Minibinder design against a VRR-NUC domain-containing protein

Target sequence: MTLEQKIQNDIMVAMARHGCTVFRSNAGTVQTKFGTVIKLAPKGWPDITGFRHSDGKIILIEVKNETGKLRKDQIKFQKFIENKPVLYGVCRSVEDAIGLIESN

Starting binder sequence: GIYNVDLNDPITVTDKDGKEVDYMVGYATYVDENGNYKEEYRLFKYNSEKNEARILFEITEEQANELDELDEDKAEKKLLEILEEKGEI

The two are predicted to dock like this:
């Protein structure tokens, strides 16, 4: 499992243990016979989508490893979402994700 | 077979014409004929016009880890090597 995939999995487990329901935004099922495609979430959409049980706030988490940078489309999404009443964060660890849902 | 796939963020390469093309590493799981869960890594090619990812060929776990851990320039160079080796470019 790649480092980013491990961080995403750890965050998803932690969110589930901290009163949230989350899922991976770009996941799918493919049949491998020919040119099978996965339809993706809108461009720049974060890796993890869900909601916090206590108040129903939407959770959007972009996951990066220690040195990872936001792509251009992810920066556009961040600017779009920054003034919306949702829990948005760029998280590089479980601690970042827990901080997001506990401090807001 | 049927694969359950989780896609990583795109890695961008610049082709011979200077056009940016995105590829994604996918972590794929499936159940084989005997009911055993299997795991593999695959490259996917991003189609920005349709906002979809097309399944390509299998890569090794070592290749997937390297693509994830390298900085952008080195990841692009490694990905170009893989694509050429597999005949995608």
């Amino acid at each position: 499992m790649t480092l980013e995939q491990k961080i995403q999995n750890d965050i998803m487990v932690a969110m589930a243990r901290h009163g949230c329901t989350v899922f991976r935004s770009n996941a799918g099922t493919v049949q491998t016979k020919f040119g099978t495609v996965i339809k993706l979430a809108p461009k720049g959409w974060p890796d993890i989508t869900g909601f916090r049980h206590s108040d129903g706030k939407i959770i959007l988490i972009e996951v990066k490893n220690e040195t990872g940078k936001l792509r251009k489309d992810q920066i556009k999404f961040q600017k779009f979402i920054e003034n919306k009443p949702v829990l948005y964060g760029v998280c590089r660890s479980v601690e970042d994700a827990i901080g997001l849902i506990e401090s807001n | 077979g049927i694969y359950n796939v989780d896609l990583n963020d795109p890695i961008t390469v610049t082709d011979k014409d200077g056009k940016e093309v995105d590829y994604m590493v996918g972590y794929a799981t499936y159940v084989d004929e005997n009911g055993n869960y299997k795991e593999e890594y695959r490259l996917f090619k991003y189609n920005s016009e349709k906002n979809e990812a097309r399944i390509l060929f299998e890569i090794t776990e070592e290749q997937a880890n390297e693509l994830d851990e390298l900085d952008e320039d080195k990841a692009e160079k490694k990905l170009l090597e893989i694509l050429e080796e597999k005949g995608e470019i």

All structures and effects described here were computed, and none was measured by experiment.

1. Swapping D to Y at binder position 6 gave a predicted gain. D6 had formed a salt bridge with target R24. The tyrosine gave that up but lay against both R24 and A27, so broader packing may have outweighed the charge pair. This candidate became the current lead.

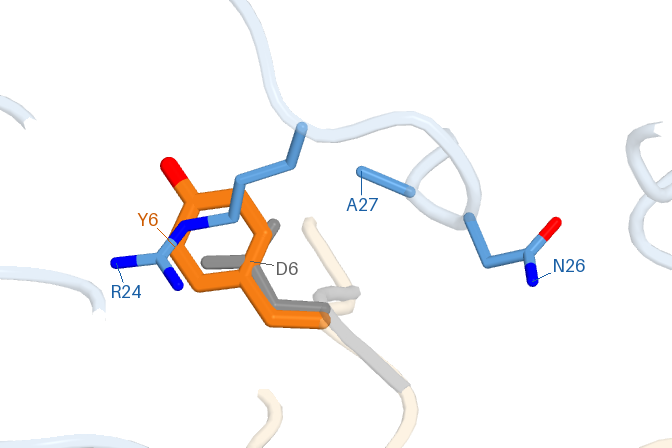
D to Y at position 6 near target R24, N26 and A27, with the old side chain gray, the new one orange and target residues blue. Each close-up shows one of several predicted models, with close polar atoms joined by dashes; the description keeps to bonds found in a majority of the models.

2. D to M at position 9 caused a large predicted loss. The loop aspartate had paired with target K64 and hydrogen-bonded to Q74, despite acidic neighbors. Methionine cannot form that salt bridge, but the complex could not be modelled reliably, leaving the cause uncertain.

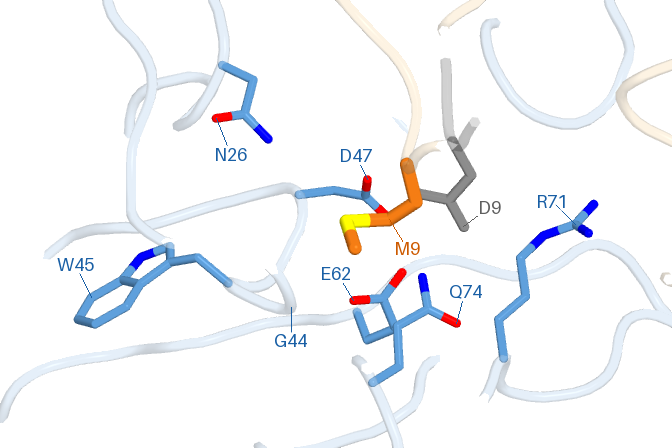
D to M at position 9, with target residues including D47, E62, R71 and Q74.

3. With P to Y at position 10 and I to M at position 55, predicted affinity was higher. Y10 kept the proline's contacts with target R71 and also reached K43, while binder D22 gained a salt bridge to K43. M55 repeated the isoleucine's contacts with target V30 and T36. Neither swap could be credited alone, and both entered the current lead.

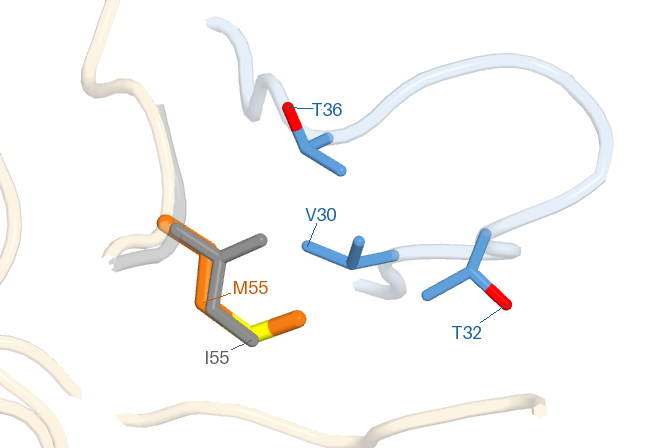
I to M at position 55, beside target V30, T32 and T36.

4. D to Y at position 22 and N to T at position 65 left predicted affinity about level. Y22 lost the salt bridge to target K43, which apparently was dispensable here. In the binder's helix, T65 only grazed target T2, much as the asparagine had. The current lead was unchanged.

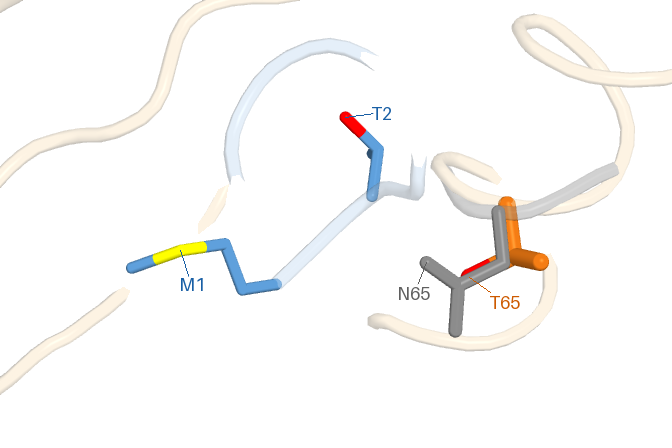
N to T at position 65, near target M1 and T2.

5. N to E at position 4 made no appreciable predicted difference. The glutamate preserved this strand position's hydrogen bond to target T29 and added some packing against it. The swap was not kept.

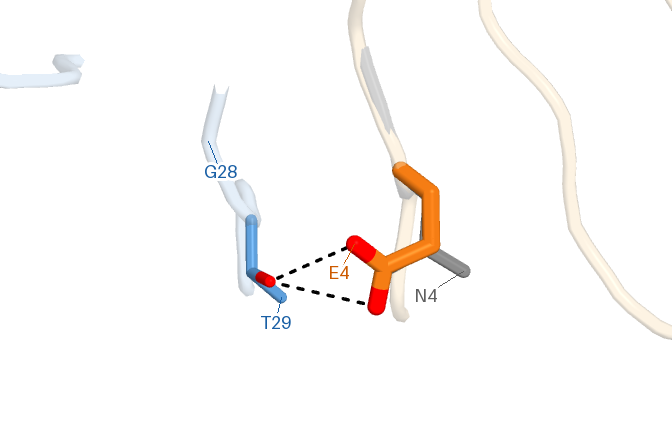
N to E at position 4, beside target G28 and T29.

6. The candidate with N to H at position 8 and A to Y at position 53 was predicted to bind far more weakly. H8 lost the asparagine's hydrogen bonds to target T2 and Q5. A53 had paired backbone to backbone with target I38 and touched L40, whereas Y53 paired with V37. The ring may have pushed the strands out of register, though either swap could have been responsible.

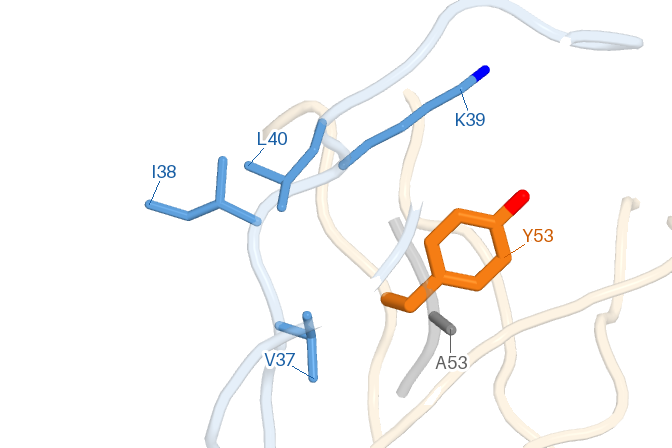
A to Y at position 53, along target V37 to L40.

7. G to E at position 1 was predicted to be neutral and was not kept. The binder's first residue held target T32 through its backbone, which glutamate could do just as well.

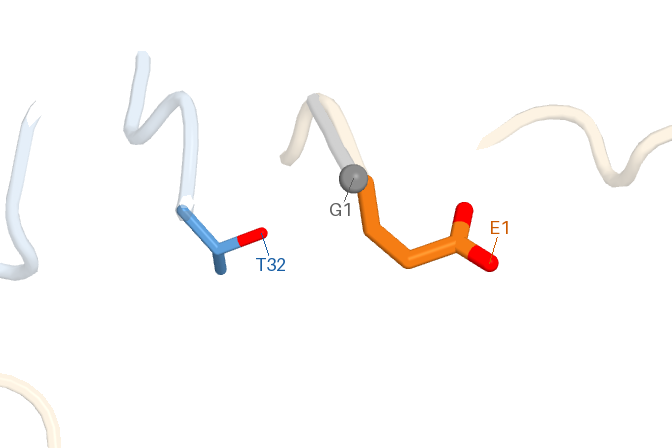
G to E at position 1, beside target T32.

8. A large predicted loss followed V to L at position 5 and A to L at position 53. L5 lost the valine's backbone pairing with target G28 and its contact with V30, and binder G1 let go of T32. L53 stayed paired with target I38, but both leucines now pressed on that residue. Crowding was plausible, though neither swap was tried alone.

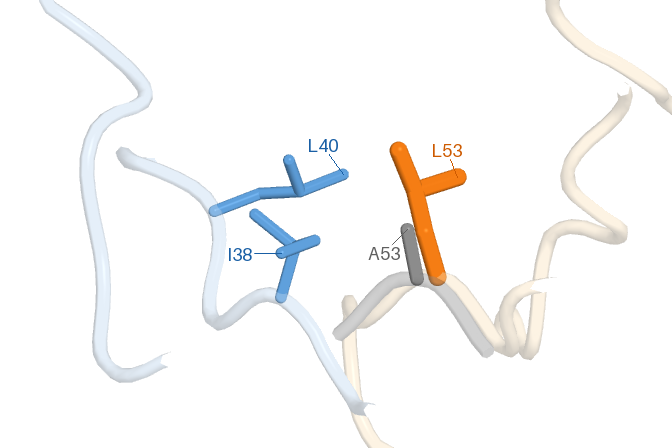
A to L at position 53, against target I38 and L40.

9. G to V at position 1 left predicted binding essentially unchanged. The backbone hydrogen bonds to target T32 survived again, suggesting that the side chain mattered little. The current lead kept glycine.

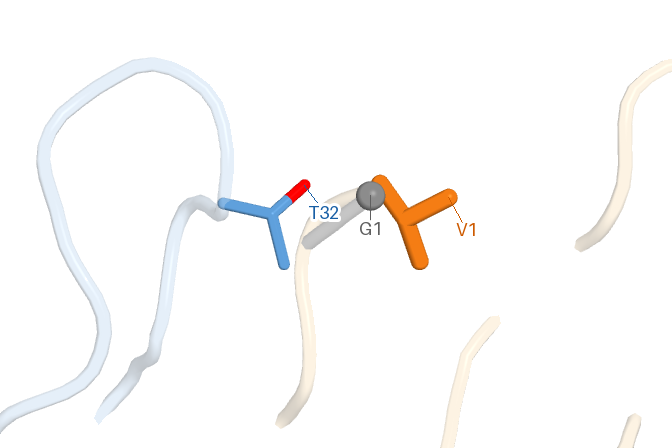
G to V at position 1, next to target T32.

10. I to D at position 11 with R to E at position 54 produced no clear predicted change. D11 turned a glancing contact with target R71 into a salt bridge, and E54 rested on target V37 as the arginine had. Binder N8 lost its hold on target Q5, possibly offsetting the new charge pair. Neither swap was kept.

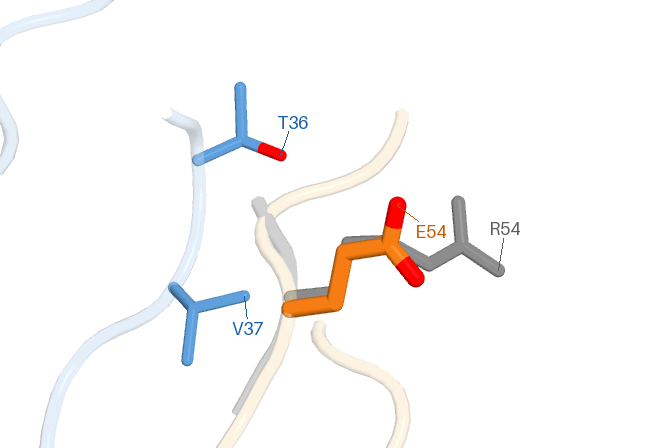
R to E at position 54, near target T36 and V37.

11. After Y to D at position 6 and M to L at position 55, predicted affinity was about the same. D6 regained the salt bridge to target R24 but lost A27, while L55 kept T36 but lost V30. The contacts did not explain why undoing the earlier gain at position 6 cost nothing here. Y6 and M55 stayed in the current lead.

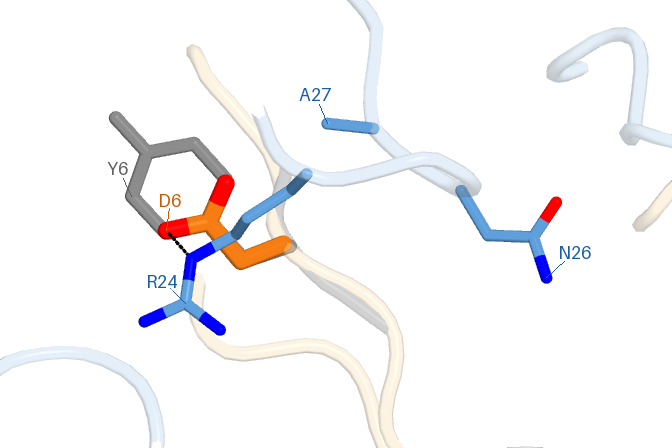
Y to D at position 6, near target R24, N26 and A27.

12. D to E at position 22 was expected to help. The aspartate had paired only with target K43, whereas glutamate bridged K43 and R71, probably thanks to its extra methylene. Binder L7 also regained contact with target I38. This candidate became the current lead.

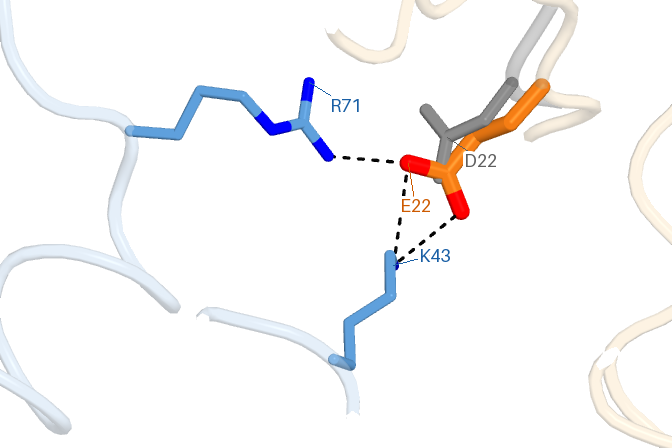
D to E at position 22, with target K43 and R71.

13. E to R at position 22 together with M to Y at position 55 made predicted affinity much lower. R22 lost the salt bridges to target K43 and R71, which would be expected to repel it. Y55 kept T36 but traded V30 for K33 and F34, and the binder's N-terminus lost target Q31 and T32. Charge reversal, added bulk or both may have been to blame.

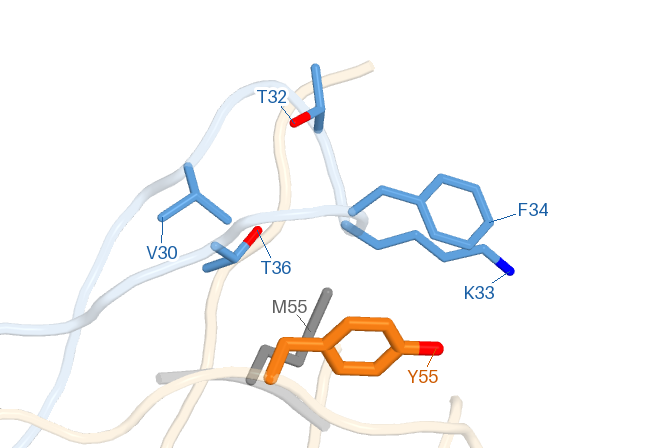
M to Y at position 55, among target V30, T32, K33, F34 and T36.

14. N to S at position 51 was predicted to weaken binding. Serine kept the backbone pairing with target L40 but lost the asparagine's side-chain hydrogen bonds to the backbone of L40 and A41, probably because it was too short. Binder V5 and L7 also came away from target I38.

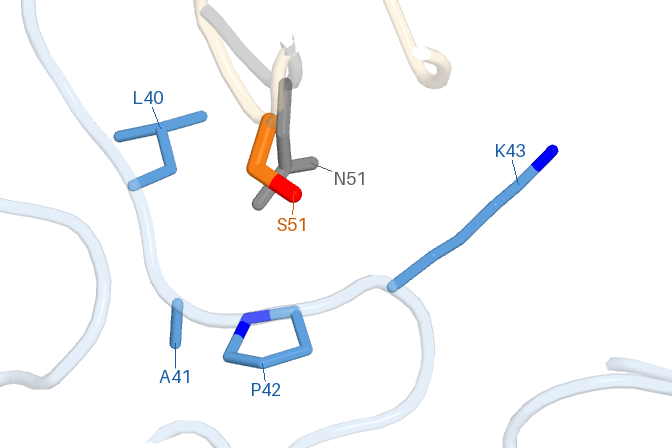
N to S at position 51, along target L40 to K43.

15. D to E at position 9 had little predicted effect and was not kept. Glutamate preserved the salt bridges to target K64 and R71 and the hydrogen bond to Q74. It added packing on R71 but came nearer the acidic E4 and D47, and these effects may have cancelled.

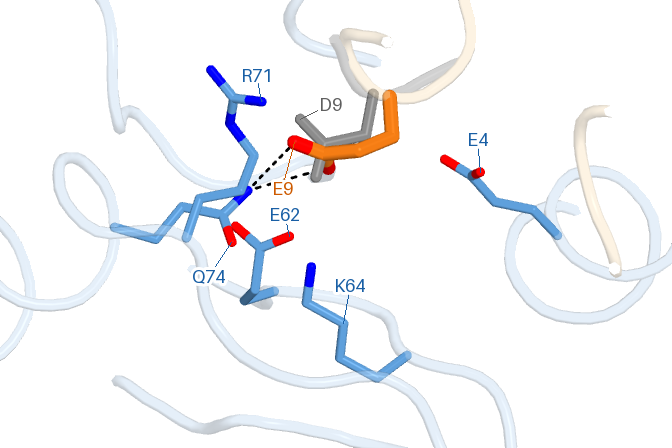
D to E at position 9, among target E4, E62, K64, R71 and Q74.

16. D to I at position 9 with N to Y at position 51 was expected to hurt. I9 lost the polar contacts with target K64, R71 and Q74. Y51 stayed paired with target L40 and touched P42, but lacked the amide's hydrogen bonds. Both changes echoed earlier losses, and their shares could not be separated.

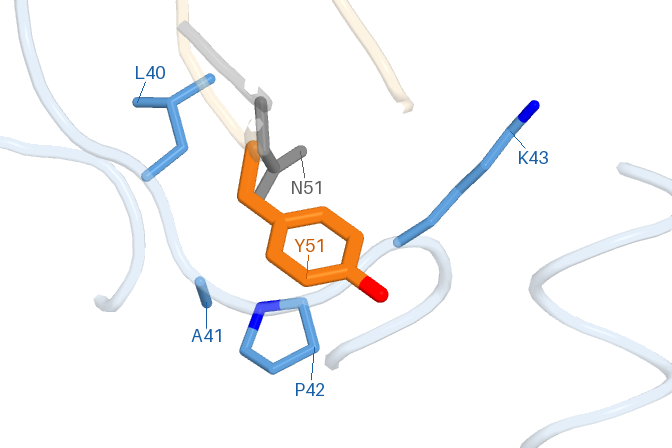
N to Y at position 51, beside target L40, A41, P42 and K43.

17. The candidate carrying R to Y at position 42 and N to S at position 65 was predicted to bind more tightly. R42 had made no lasting target contact, whereas Y42 lay against target K33 and hydrogen-bonded to it, as suits a polar ring beside a lysine. S65 only brushed target T2. Binder L7 and N8 gained hydrogen bonds to target R24, while G1 lost those to T32. The contacts pointed toward Y42, but no candidate isolated it, and both swaps were kept.

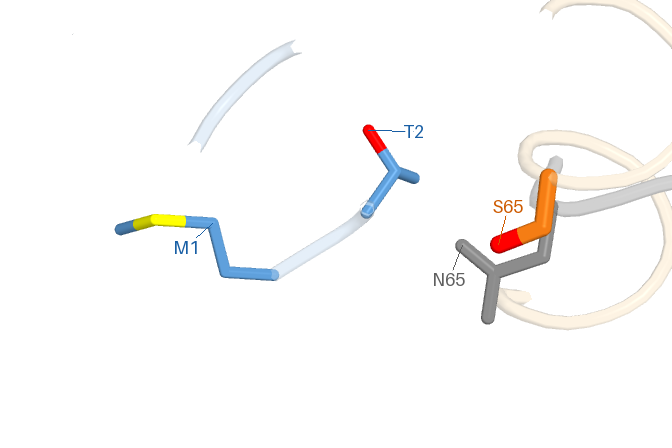
N to S at position 65, near target M1 and T2.

Candidate 17 was the best overall, with a confidently modelled interface and much higher predicted affinity than the start. It carried Y6, Y10, E22, Y42, M55 and S65.

Final binder sequence: GIYNVYLNDYITVTDKDGKEVEYMVGYATYVDENGNYKEEYYLFKYNSEKNEARMLFEITEEQASELDELDEDKAEKKLLEILEEKGEI

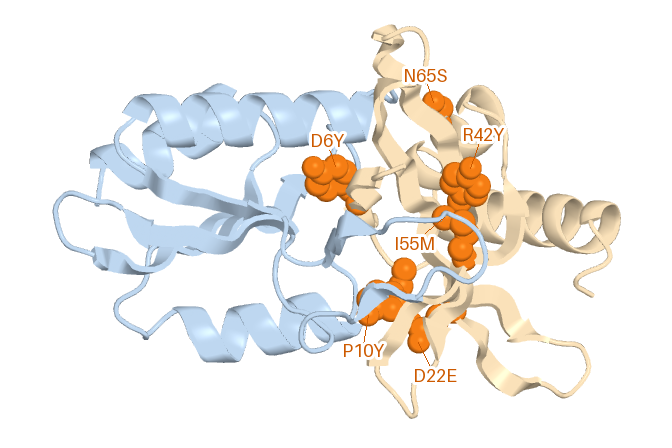
The final complex, with the target pale blue, the binder pale orange and side chains that differ from the start as orange spheres.

The predictions favored a binder that pairs backbones with the target's exposed strands: binder positions 3, 5 and 7 with target V30, G28 and N26, and positions 51, 53 and 55 with L40, I38 and T36. Along these strands they favored asparagine at 51 for its hydrogen bonds to the target backbone, compact V5 and A53, and an aliphatic side chain at 55.

Facing the target's basic K43, K64 and R71, they favored an acid at binder position 9 and glutamate at 22. Tyrosines at 6, 10 and 42 lay against the target's long arginine and lysine side chains, although the evidence was mixed for 6 and came from paired swaps for 10 and 42. Positions 1, 4, 11, 54 and 65 appeared tolerant.

The clearest things to avoid were a hydrophobic residue at 9 and loss of the amide at 51. Extra bulk at 5, 53 or 55, histidine at 8 and a positive charge at 22 were also suspect, though each appeared only in paired swaps with large predicted losses.